Engineer: The target is an acyl carrier protein from Streptomyces, and the site is a mostly helical surface with adjoining loops.

The target sequence is: MNAAEVVNTLLVQRFGVAPADITHETPLRTLRLDSLALEELRVLIEERLDIDLDEVSLTPRNTVGQLVTAVDGNVPA

The starting antibody Fv is: VH: EVQLVQSGAEVKKPGESLKISCKGSGYTFTDYHIGWVRQMPGKGLEWMGIISPYLSITRYSPSFQGQVTISADKSITTAYLQWSSLKASDTAMYYCARFAPGGKEAGQQLWGQGTLVTVSS VL: DIVMTQTPLSSPVTLGQPASISCRSSQSLEDEDGDIYLSWLQQRPGQPPRLLIYEGSNRASGVPDRFSGSGAGTDFTLKISRVEAEDVGVYYCMQELEGTYTFGGGTKVEIK

Predicted structure:
């Protein structure tokens, strides 16, 4: 699975986000992800893609698109 | 019959350790977060911290960071609040509460019955 | 640190009359999209808290429609349109902005 597929799957399946609410421009805050949920999301992405996101800053102000881009930049080619 | 059941009342002396429990049943325990709230006698509510039992990730209120330990054992669907050395000022009612992570079920909080902790010499 | 200030501290009310509880935050609980990070809880005597209102104005499941929440920015109000005996208790506002949680000091509603 690619970065976008993993992020969208986790938002829907783990965090109950409606698929229609997910766009590149959607801020994570508007999906009601608090700081604990965001930390959980980061760890789950790391596990699914077998990557290290320790250097990635993830805040509620980031958009879904920004998150996907950051994750994709850490996936080996 | 979705419920959170807390361990019974405790009477302790200053300097003793204590671990109280919050057992979730009737739902998938790892799908939700568990928070702890203190209520001192005659006082209001104070948020202490929260845990994701799925990954054992915790977040503490700044006032309680380093003062208590929050943990969970997902194999027995139980969250814990723990002191290494109790003080008389820890005398309070302690509640656990269930919160949905993320954007769904925001209106679906569930509260335990409370655990009264009395610390006196 | 977001400070939550509730008024009044006590609200004695005649049965069947309205009650109004105010909560003020030290910073906006409304994000740039207009979403509200404010909840109201009820604690009846000898009971744990329960959720009444979430997201500023949405009633939780099983909450009677005599309870309503309103407000924006830093100023929020909980109203009980016709107080009943079962409404006796302490009411708390709670903020959940940006991974921090704080409660207001509580407002005691009682029958006079």
């Amino acid at each position: 699975m690619n970065a976008a597929e993993v992020v969208n799957t986790l938002l829907v399946q783990r965090f109950g986000v409606a698929p229609a609410d997910i766009t590149h421009e959607t801020p994570l805050r508007t999906l009601r992800l608090d700081s604990l949920a965001l930390e959980e999301l980061r760890v789950l992405i790391e596990e699914r893609l077998d990557i290290d996101l320790d250097e990635v800053s993830l805040t509620p102000r980031n958009t879904v698109g920004q998150l996907v881009t950051a994750v994709d930049g850490n996936v080996p080619a | 019959e979705v419920q959170l059941v807390q361990s019974g009342a405790e009477v302790k002396k200053p300097g003793e350790s204590l671990k109280i429990s919050c057992k979730g049943s009737g739902y998938t325990f790892t799908d939700y977060h568990i928070g702890w709230v203190r209520q001192m006698p005659g006082k209001g509510l104070e948020w202490m911290g929260i845990i994701s039992p799925y990954l054992s990730i915790t977040r503490y209120s700044p006032s309680f960071q380093g003062q208590v330990t929050i943990s969970a054992d997902k194999s027995i669907t139980t969250a814990y609040l723990q002191w290494s050395s109790l003080k008389a000022s820890d005398t309070a009612m302690y509640y656990c509460a269930r919160f949905a992570p993320g954007g769904k079920e925001a209106g679906q909080q569930l509260w335990g019955q409370g655990t009264l902790v009395t610390v006196s010499s | 640190d977001i400070v939550m200030t509730q008024t009044p501290l006590s609200s004695p009310v005649t049965l069947g009359q309205p009650a109004s509880i105010s909560c003020r935050s030290s910073q906006s609980l409304e994000d740039e999209d207009g979403d509200i990070y404010l909840s109201w809880l009820q604690q009846r005597p000898g009971q744990p808290p329960r959720l009444l209102i979430y997201e500023g104005s949405n009633r939780a499941s099983g909450v009677p429609d005599r309870f309503s929440g309103s407000g924006a920015g830093t100023d929020f109000t909980l109203k009980i349109s016709r107080v009943e005996a079962e409404d006796v208790g302490v009411y708390y506002c709670m903020q959940e902005l940006e991974g921090t949680y704080t409660f207001g000091g509580g407002t005691k509603v009682e029958i006079k």

Analyst: Every structure and binding outcome we discuss is computed, not measured. H: and L: mark the binder's heavy and light chains, and target residues have no prefix. Numbering is sequential along each chain.

Engineer: Neither H:A106 in CDR-H3 nor L:E96 in CDR-L3 keeps a lasting contact. Does the binder bind the target better with H:A106L and L:E96D?

Analyst: Yes, it is predicted to bind better, so this variant becomes the baseline, our best design so far. H:L106 rests against R32 and L:D96 forms a salt bridge with it. Arginine offers both a hydrocarbon stem and a charged tip, so either mutation could be helping.

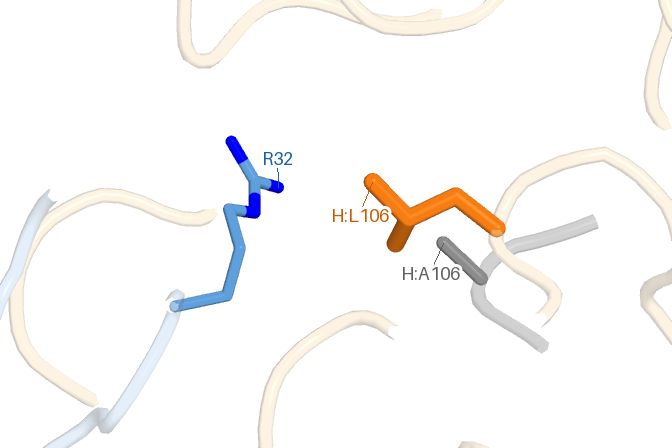
H:A106L is shown beside R32, with the old side chain gray, the new one orange and the target blue. Only one of the repeated predictions is pictured each time, with dashes for its possible hydrogen bonds; the description keeps to bonds found in a majority of the models.

Engineer: H:I57 in CDR-H2 lies against L36, E39 and E40, and H:P101 in CDR-H3 against F15. Do H:I57L and H:P101V do anything to binding at all?

Analyst: Yes, they strengthen predicted binding, and both carry forward. H:L57 keeps E39 and E40, H:V101 keeps F15, and H:G102 gains a backbone-to-backbone hydrogen bond with R32. Removing proline may let the loop settle more favorably, though this variant cannot separate the mutations.

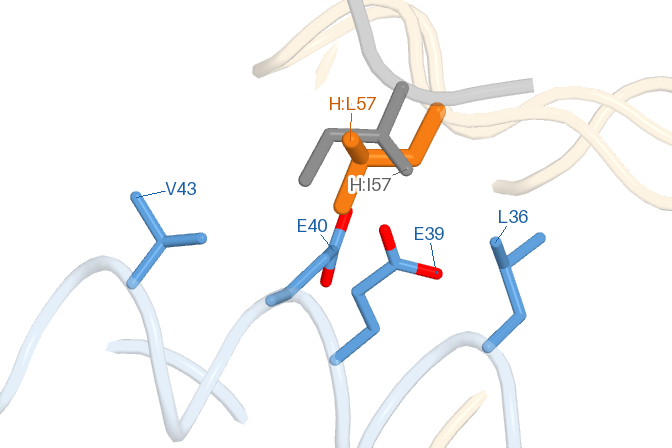
H:I57L is shown with L36, E39, E40 and V43.

Engineer: In CDR-H2, H:Y54 touches R14 and L44, while H:R59 touches L36 and pairs with E39. Would H:Y54M with H:R59S count as affinity-maturing?

Analyst: No, modelled affinity stays about flat, and the baseline stands. Methionine covers the same residues as tyrosine, while serine holds no contact. The E39 salt bridge seems dispensable, unless the methionine offsets its loss.

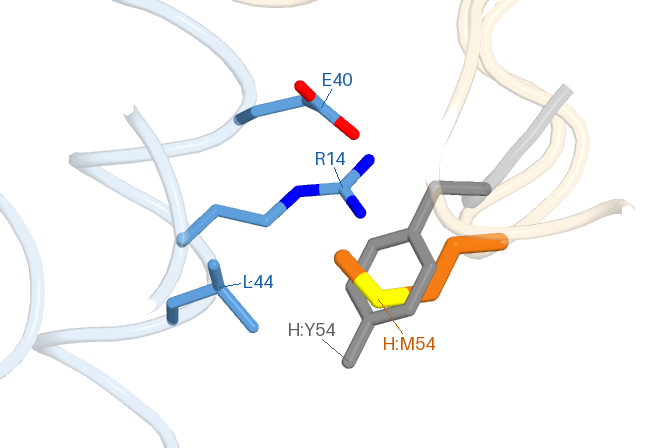
H:Y54M is shown with R14, E40 and L44.

Engineer: H:H33 in CDR-H1 sits against L36 and A37, and L:D33 in CDR-L1 against T30. Pick the word for binding with H:H33R and L:D33K: stronger or weaker?

Analyst: Stronger, by prediction, and both join the baseline. H:R33 keeps L36 and forms a salt bridge with D34. L:K33 pairs with D21 and hydrogen-bonds to the T30 backbone. Matching these target acids with positive charges probably helps, though neither mutation can be singled out.

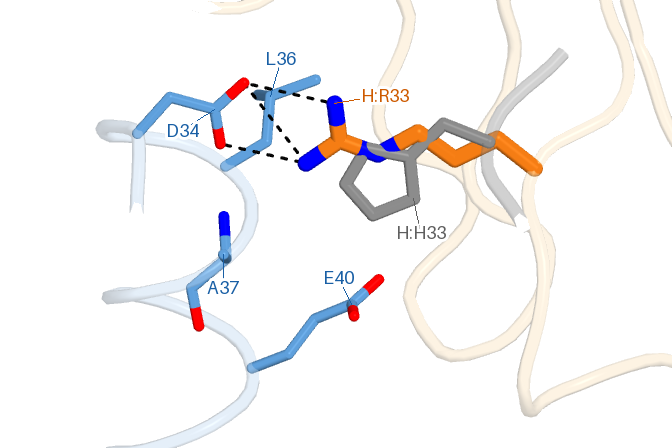
H:H33R is shown with D34, L36, A37 and E40.

Engineer: L:E32 in CDR-L1 has a salt bridge to R29 and touches T30, while L:E55 in CDR-L2 pairs with R32. Is binding better with L:E32W and L:E55W?

Analyst: No, it is predicted to be worse, so neither is kept. L:W32 retains only T30, and L:W55 just grazes R32. Both salt bridges disappear, and aromatic bulk is apparently a poor substitute for negative charge here.

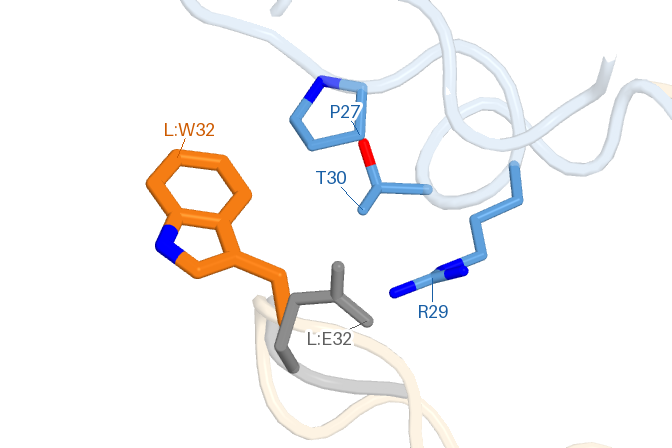
L:E32W is shown with P27, R29 and T30.

Engineer: H:Y32 in CDR-H1 has no stable contact, and L:E98 in CDR-L3 only brushes R29 and D34. Do H:Y32F and L:E98D affect binding at all?

Analyst: Not really, the pair is computed to be neutral, and the baseline stays. H:F32 remains unengaged, and L:D98 skims D34, S35 and P60. These are conservative mutations at the margins, which likely explains the indifference.

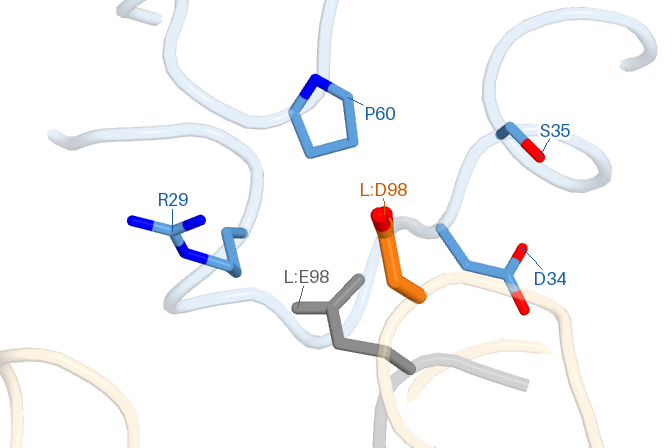
L:E98D is shown with R29, D34, S35 and P60.

Engineer: H:L57 now contacts L36 and E39. Would the reversion H:L57I be considered affinity-maturing?

Analyst: No, predicted affinity is essentially flat, so leucine stays. Isoleucine touches the same residues plus E40, and either isomer seems to serve. That hints that H:P101V drives the earlier gain from its pairing with H:I57L, although the background now differs.

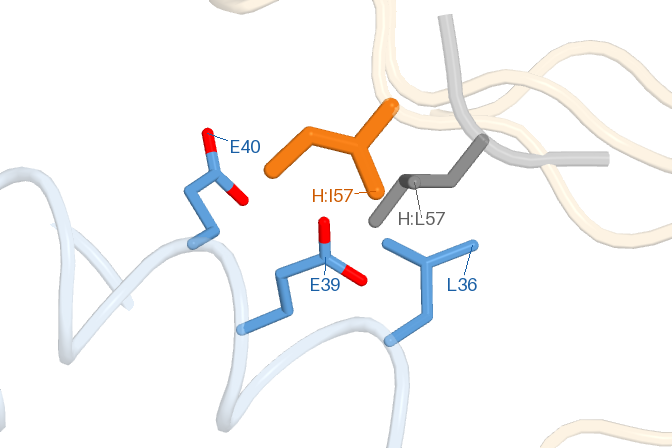
H:L57I is shown with L36, E39 and E40.

Engineer: H:D31 in CDR-H1 forms a salt bridge with R14. Is the H:D31Y variant's binding stronger or weaker?

Analyst: Stronger in the predictions, and it becomes the baseline. Tyrosine lies against R14, and the backbone bond between H:G102 and R32 reappears. An exposed salt bridge can be worth little in water, so a ring covering the arginine may offer more.

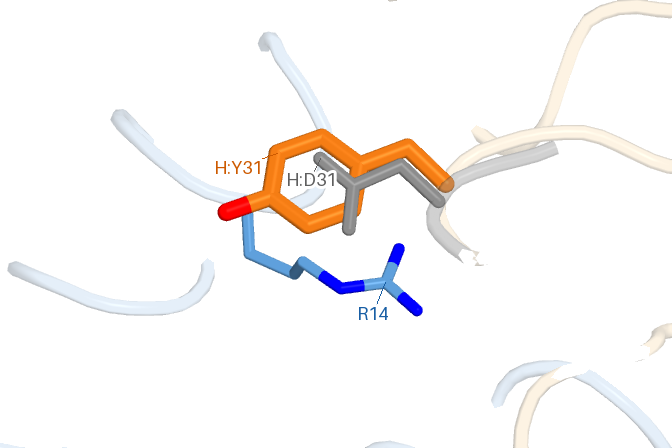
H:D31Y is shown with R14.

Engineer: H:G103 in CDR-H3 bonds backbone to backbone with F15, and L:D35 in CDR-L1 scarcely reaches T30. Does the antibody bind better with H:G103M and L:D35N?

Analyst: Yes, modelled binding is better, and both are kept. H:M103 preserves the backbone bond and nestles among G16, V17, L31 and R32, while L:N35 hydrogen-bonds to the T30 backbone. Filling a largely nonpolar patch and giving the backbone an amide partner are both plausible contributors.

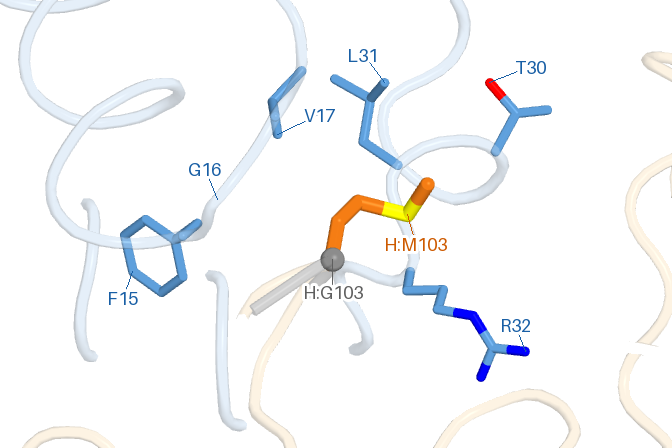
H:G103M is shown with F15, G16, V17, T30, L31 and R32.

Engineer: H:L57 leans on L36 and E39, while H:G102 in CDR-H3 lightly touches F15, L31, R32 and L33. Do H:L57R and H:G102A do anything to binding?

Analyst: Yes, they weaken predicted binding greatly, and both are dropped. H:R57 gains a salt bridge with E39 but leaves L36. H:A102 presses on F15, while H:V101 loses A37 and H:M103 loses G16 and V17. Even a methyl group may unsettle this loop, though losing the leucine could also matter.

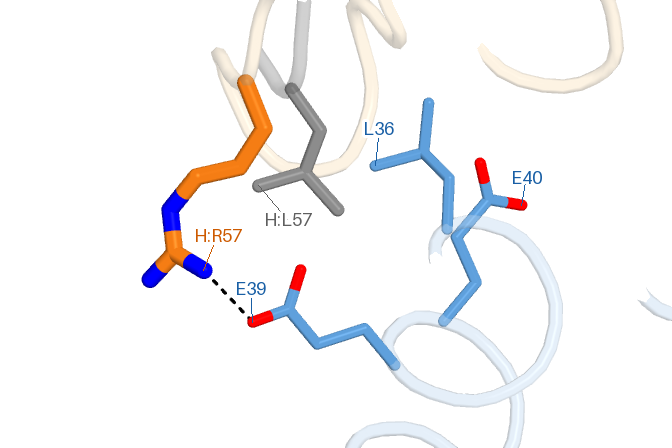
H:L57R is shown with L36, E39 and E40.

Engineer: H:Y31 covers R14, and H:R33 pairs with D34. Would H:Y31F with H:R33K mature affinity?

Analyst: No, they erode computed affinity, so the baseline holds. Both new side chains keep those partners, but H:R59 loses its salt bridge to D34 and H:V101 loses A37. The direct contacts don't explain the decline, which may come from these neighboring shifts.

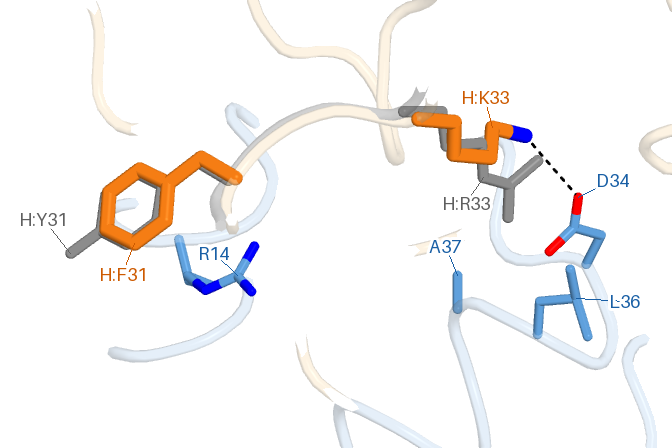
H:R33K and H:Y31F are shown with R14, D34, L36 and A37.

Engineer: H:Y54 lies along E40, V43 and L44 and hydrogen-bonds to E47, while H:M103 fills the patch around V17 and L31. Which word fits binding with H:Y54D and H:M103G: stronger or weaker?

Analyst: Weaker, as modelled, and neither carries forward. H:D54 finds a salt bridge with R14 but gives up the tyrosine's contacts. H:G103 keeps only the backbone bond to F15. Lost packing at either position, or both, is the likely cost.

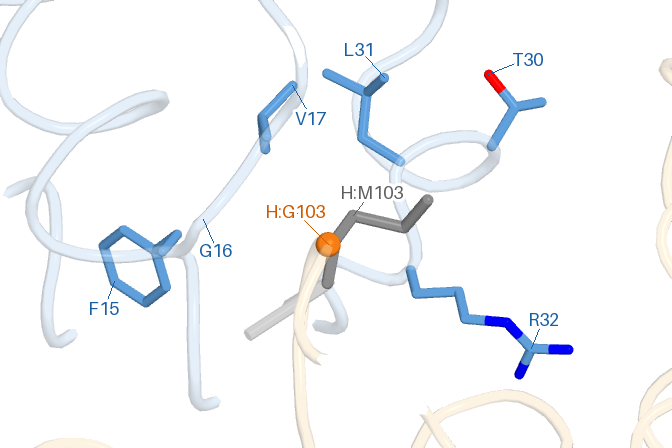
H:M103G is shown with F15, G16, V17, T30, L31 and R32.

Engineer: The H:M103 side chain reaches G16, V17, L31 and R32, and L:D31 in CDR-L1 touches T30. Is the target bound better with H:M103I and L:D31N?

Analyst: No, the prediction is far worse, and the baseline is unchanged. Isoleucine keeps the other contacts but misses G16, and L:N31 only grazes R29 and T30. The hydrogen bonds from L:N35 to T30 and from the L:I36 backbone to R32 also vanish. A branched side chain may fit poorly, or CDR-L1 may loosen without its aspartate.

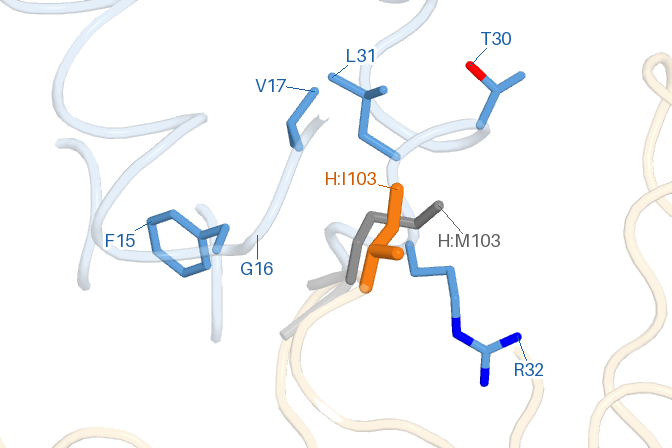
H:M103I is shown with F15, G16, V17, T30, L31 and R32.

Engineer: H:G102 makes only glancing contact with F15 and L31 through L33. Does H:G102R alone change binding at all?

Analyst: Yes, it is expected to weaken it, so glycine stays. Arginine hydrogen-bonds to the Q13 backbone and touches F15 and G16, but H:Y31 loses R14 and H:Y54 loses V43 and E47. Making room for a side chain here seems to disturb contacts elsewhere, which also fits the alanine variant.

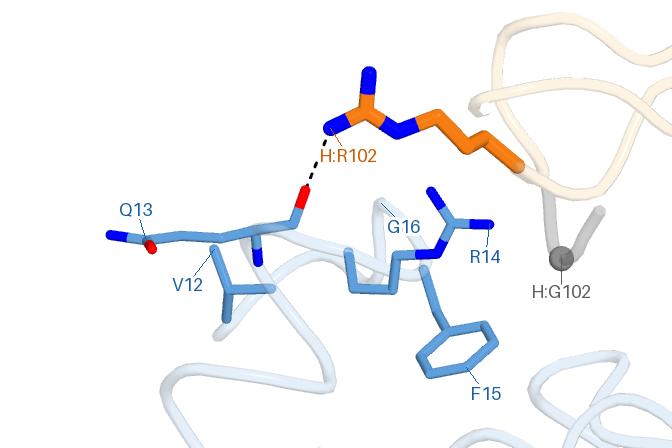
H:G102R is shown with V12 through G16, with the old binder laid onto the new pose.

Engineer: L:E32 pairs with R29 and touches T30, and L:N35 bonds to the T30 backbone. Would L:E32R with L:N35L be an affinity-maturing change?

Analyst: No, it erodes predicted affinity, and neither is adopted. L:R32 merely brushes P27, and L:L35 trades the hydrogen bond for contact with the target's R32. Reversing the charge near R29 and removing a polar partner for T30 could each hurt.

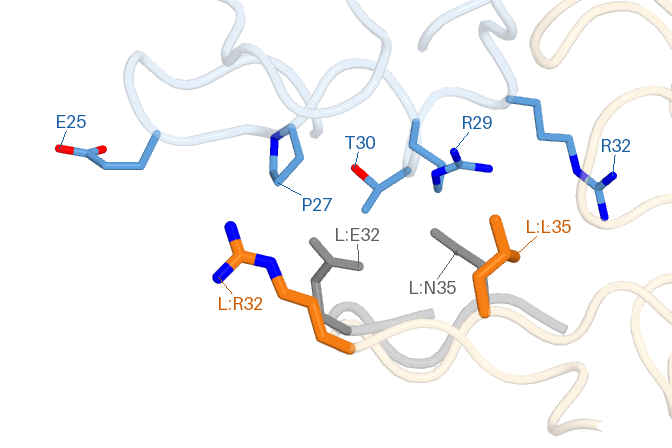
L:E32R and L:N35L are shown with E25, P27, R29, T30 and R32.

Engineer: H:T58 in CDR-H2 hardly meets L36, and L:E30 in CDR-L1 has no consistent contact. With H:T58I and L:E30Q, is binding stronger or weaker?

Analyst: Neither; it is predicted to be about equal, and the baseline remains. H:I58 still only skims L36, and L:Q30 finds no partner. Both are probably too peripheral to matter much.

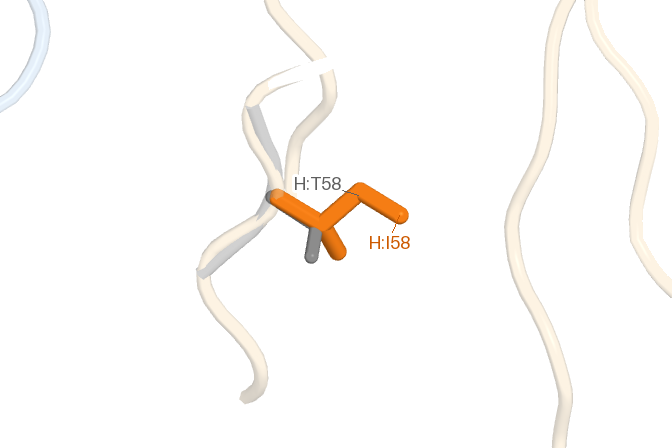
H:T58I is shown with no target residue near enough to draw.

Engineer: Which design is best overall?

Analyst: The one carrying H:D31Y, H:H33R, H:I57L, H:P101V, H:G103M, H:A106L, L:D33K, L:D35N and L:E96D. It is predicted to bind far better than the start, and its interface is modelled with confidence.

Its sequence is: VH: EVQLVQSGAEVKKPGESLKISCKGSGYTFTYYRIGWVRQMPGKGLEWMGIISPYLSLTRYSPSFQGQVTISADKSITTAYLQWSSLKASDTAMYYCARFAVGMKELGQQLWGQGTLVTVSS VL: DIVMTQTPLSSPVTLGQPASISCRSSQSLEDEKGNIYLSWLQQRPGQPPRLLIYEGSNRASGVPDRFSGSGAGTDFTLKISRVEAEDVGVYYCMQDLEGTYTFGGGTKVEIK

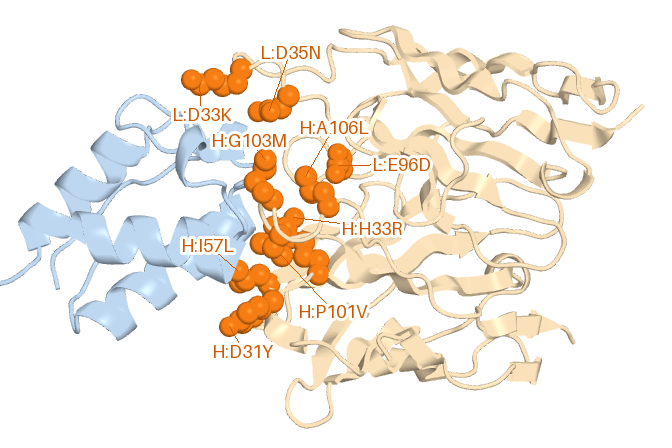
The whole final complex shows the target in pale blue, the binder in pale orange and side chains that differ from the start as orange spheres.

Engineer: What does this target want from a binder?

Analyst: The predictions favor matching charge locally, with acids at L:E55 and L:D96 for R32, an acid at L:E32 for R29, and arginines at H:R33 and H:R59 for D34. R14 differs, since the aromatic H:Y31 is preferred over an acid, the only gain traced directly to a single mutation.

They also favor nonpolar packing, with H:M103 against V17 and L31, H:V101 against F15 and A37, and H:L106 along R32. H:Y54, H:L55 and leucine or isoleucine at H:57 cover the helical face from L36 to L44. The target's backbone is best served by hydrogen-bond partners, notably L:N35 at T30 and the CDR-H3 backbone at F15.

They disfavor replacing the glycine at H:102. With less certainty, because those mutations come in pairs, they also argue against removing the light-chain acids facing R29, T30 and R32, shrinking or branching H:M103, and trading CDR-H2 packing for new salt bridges.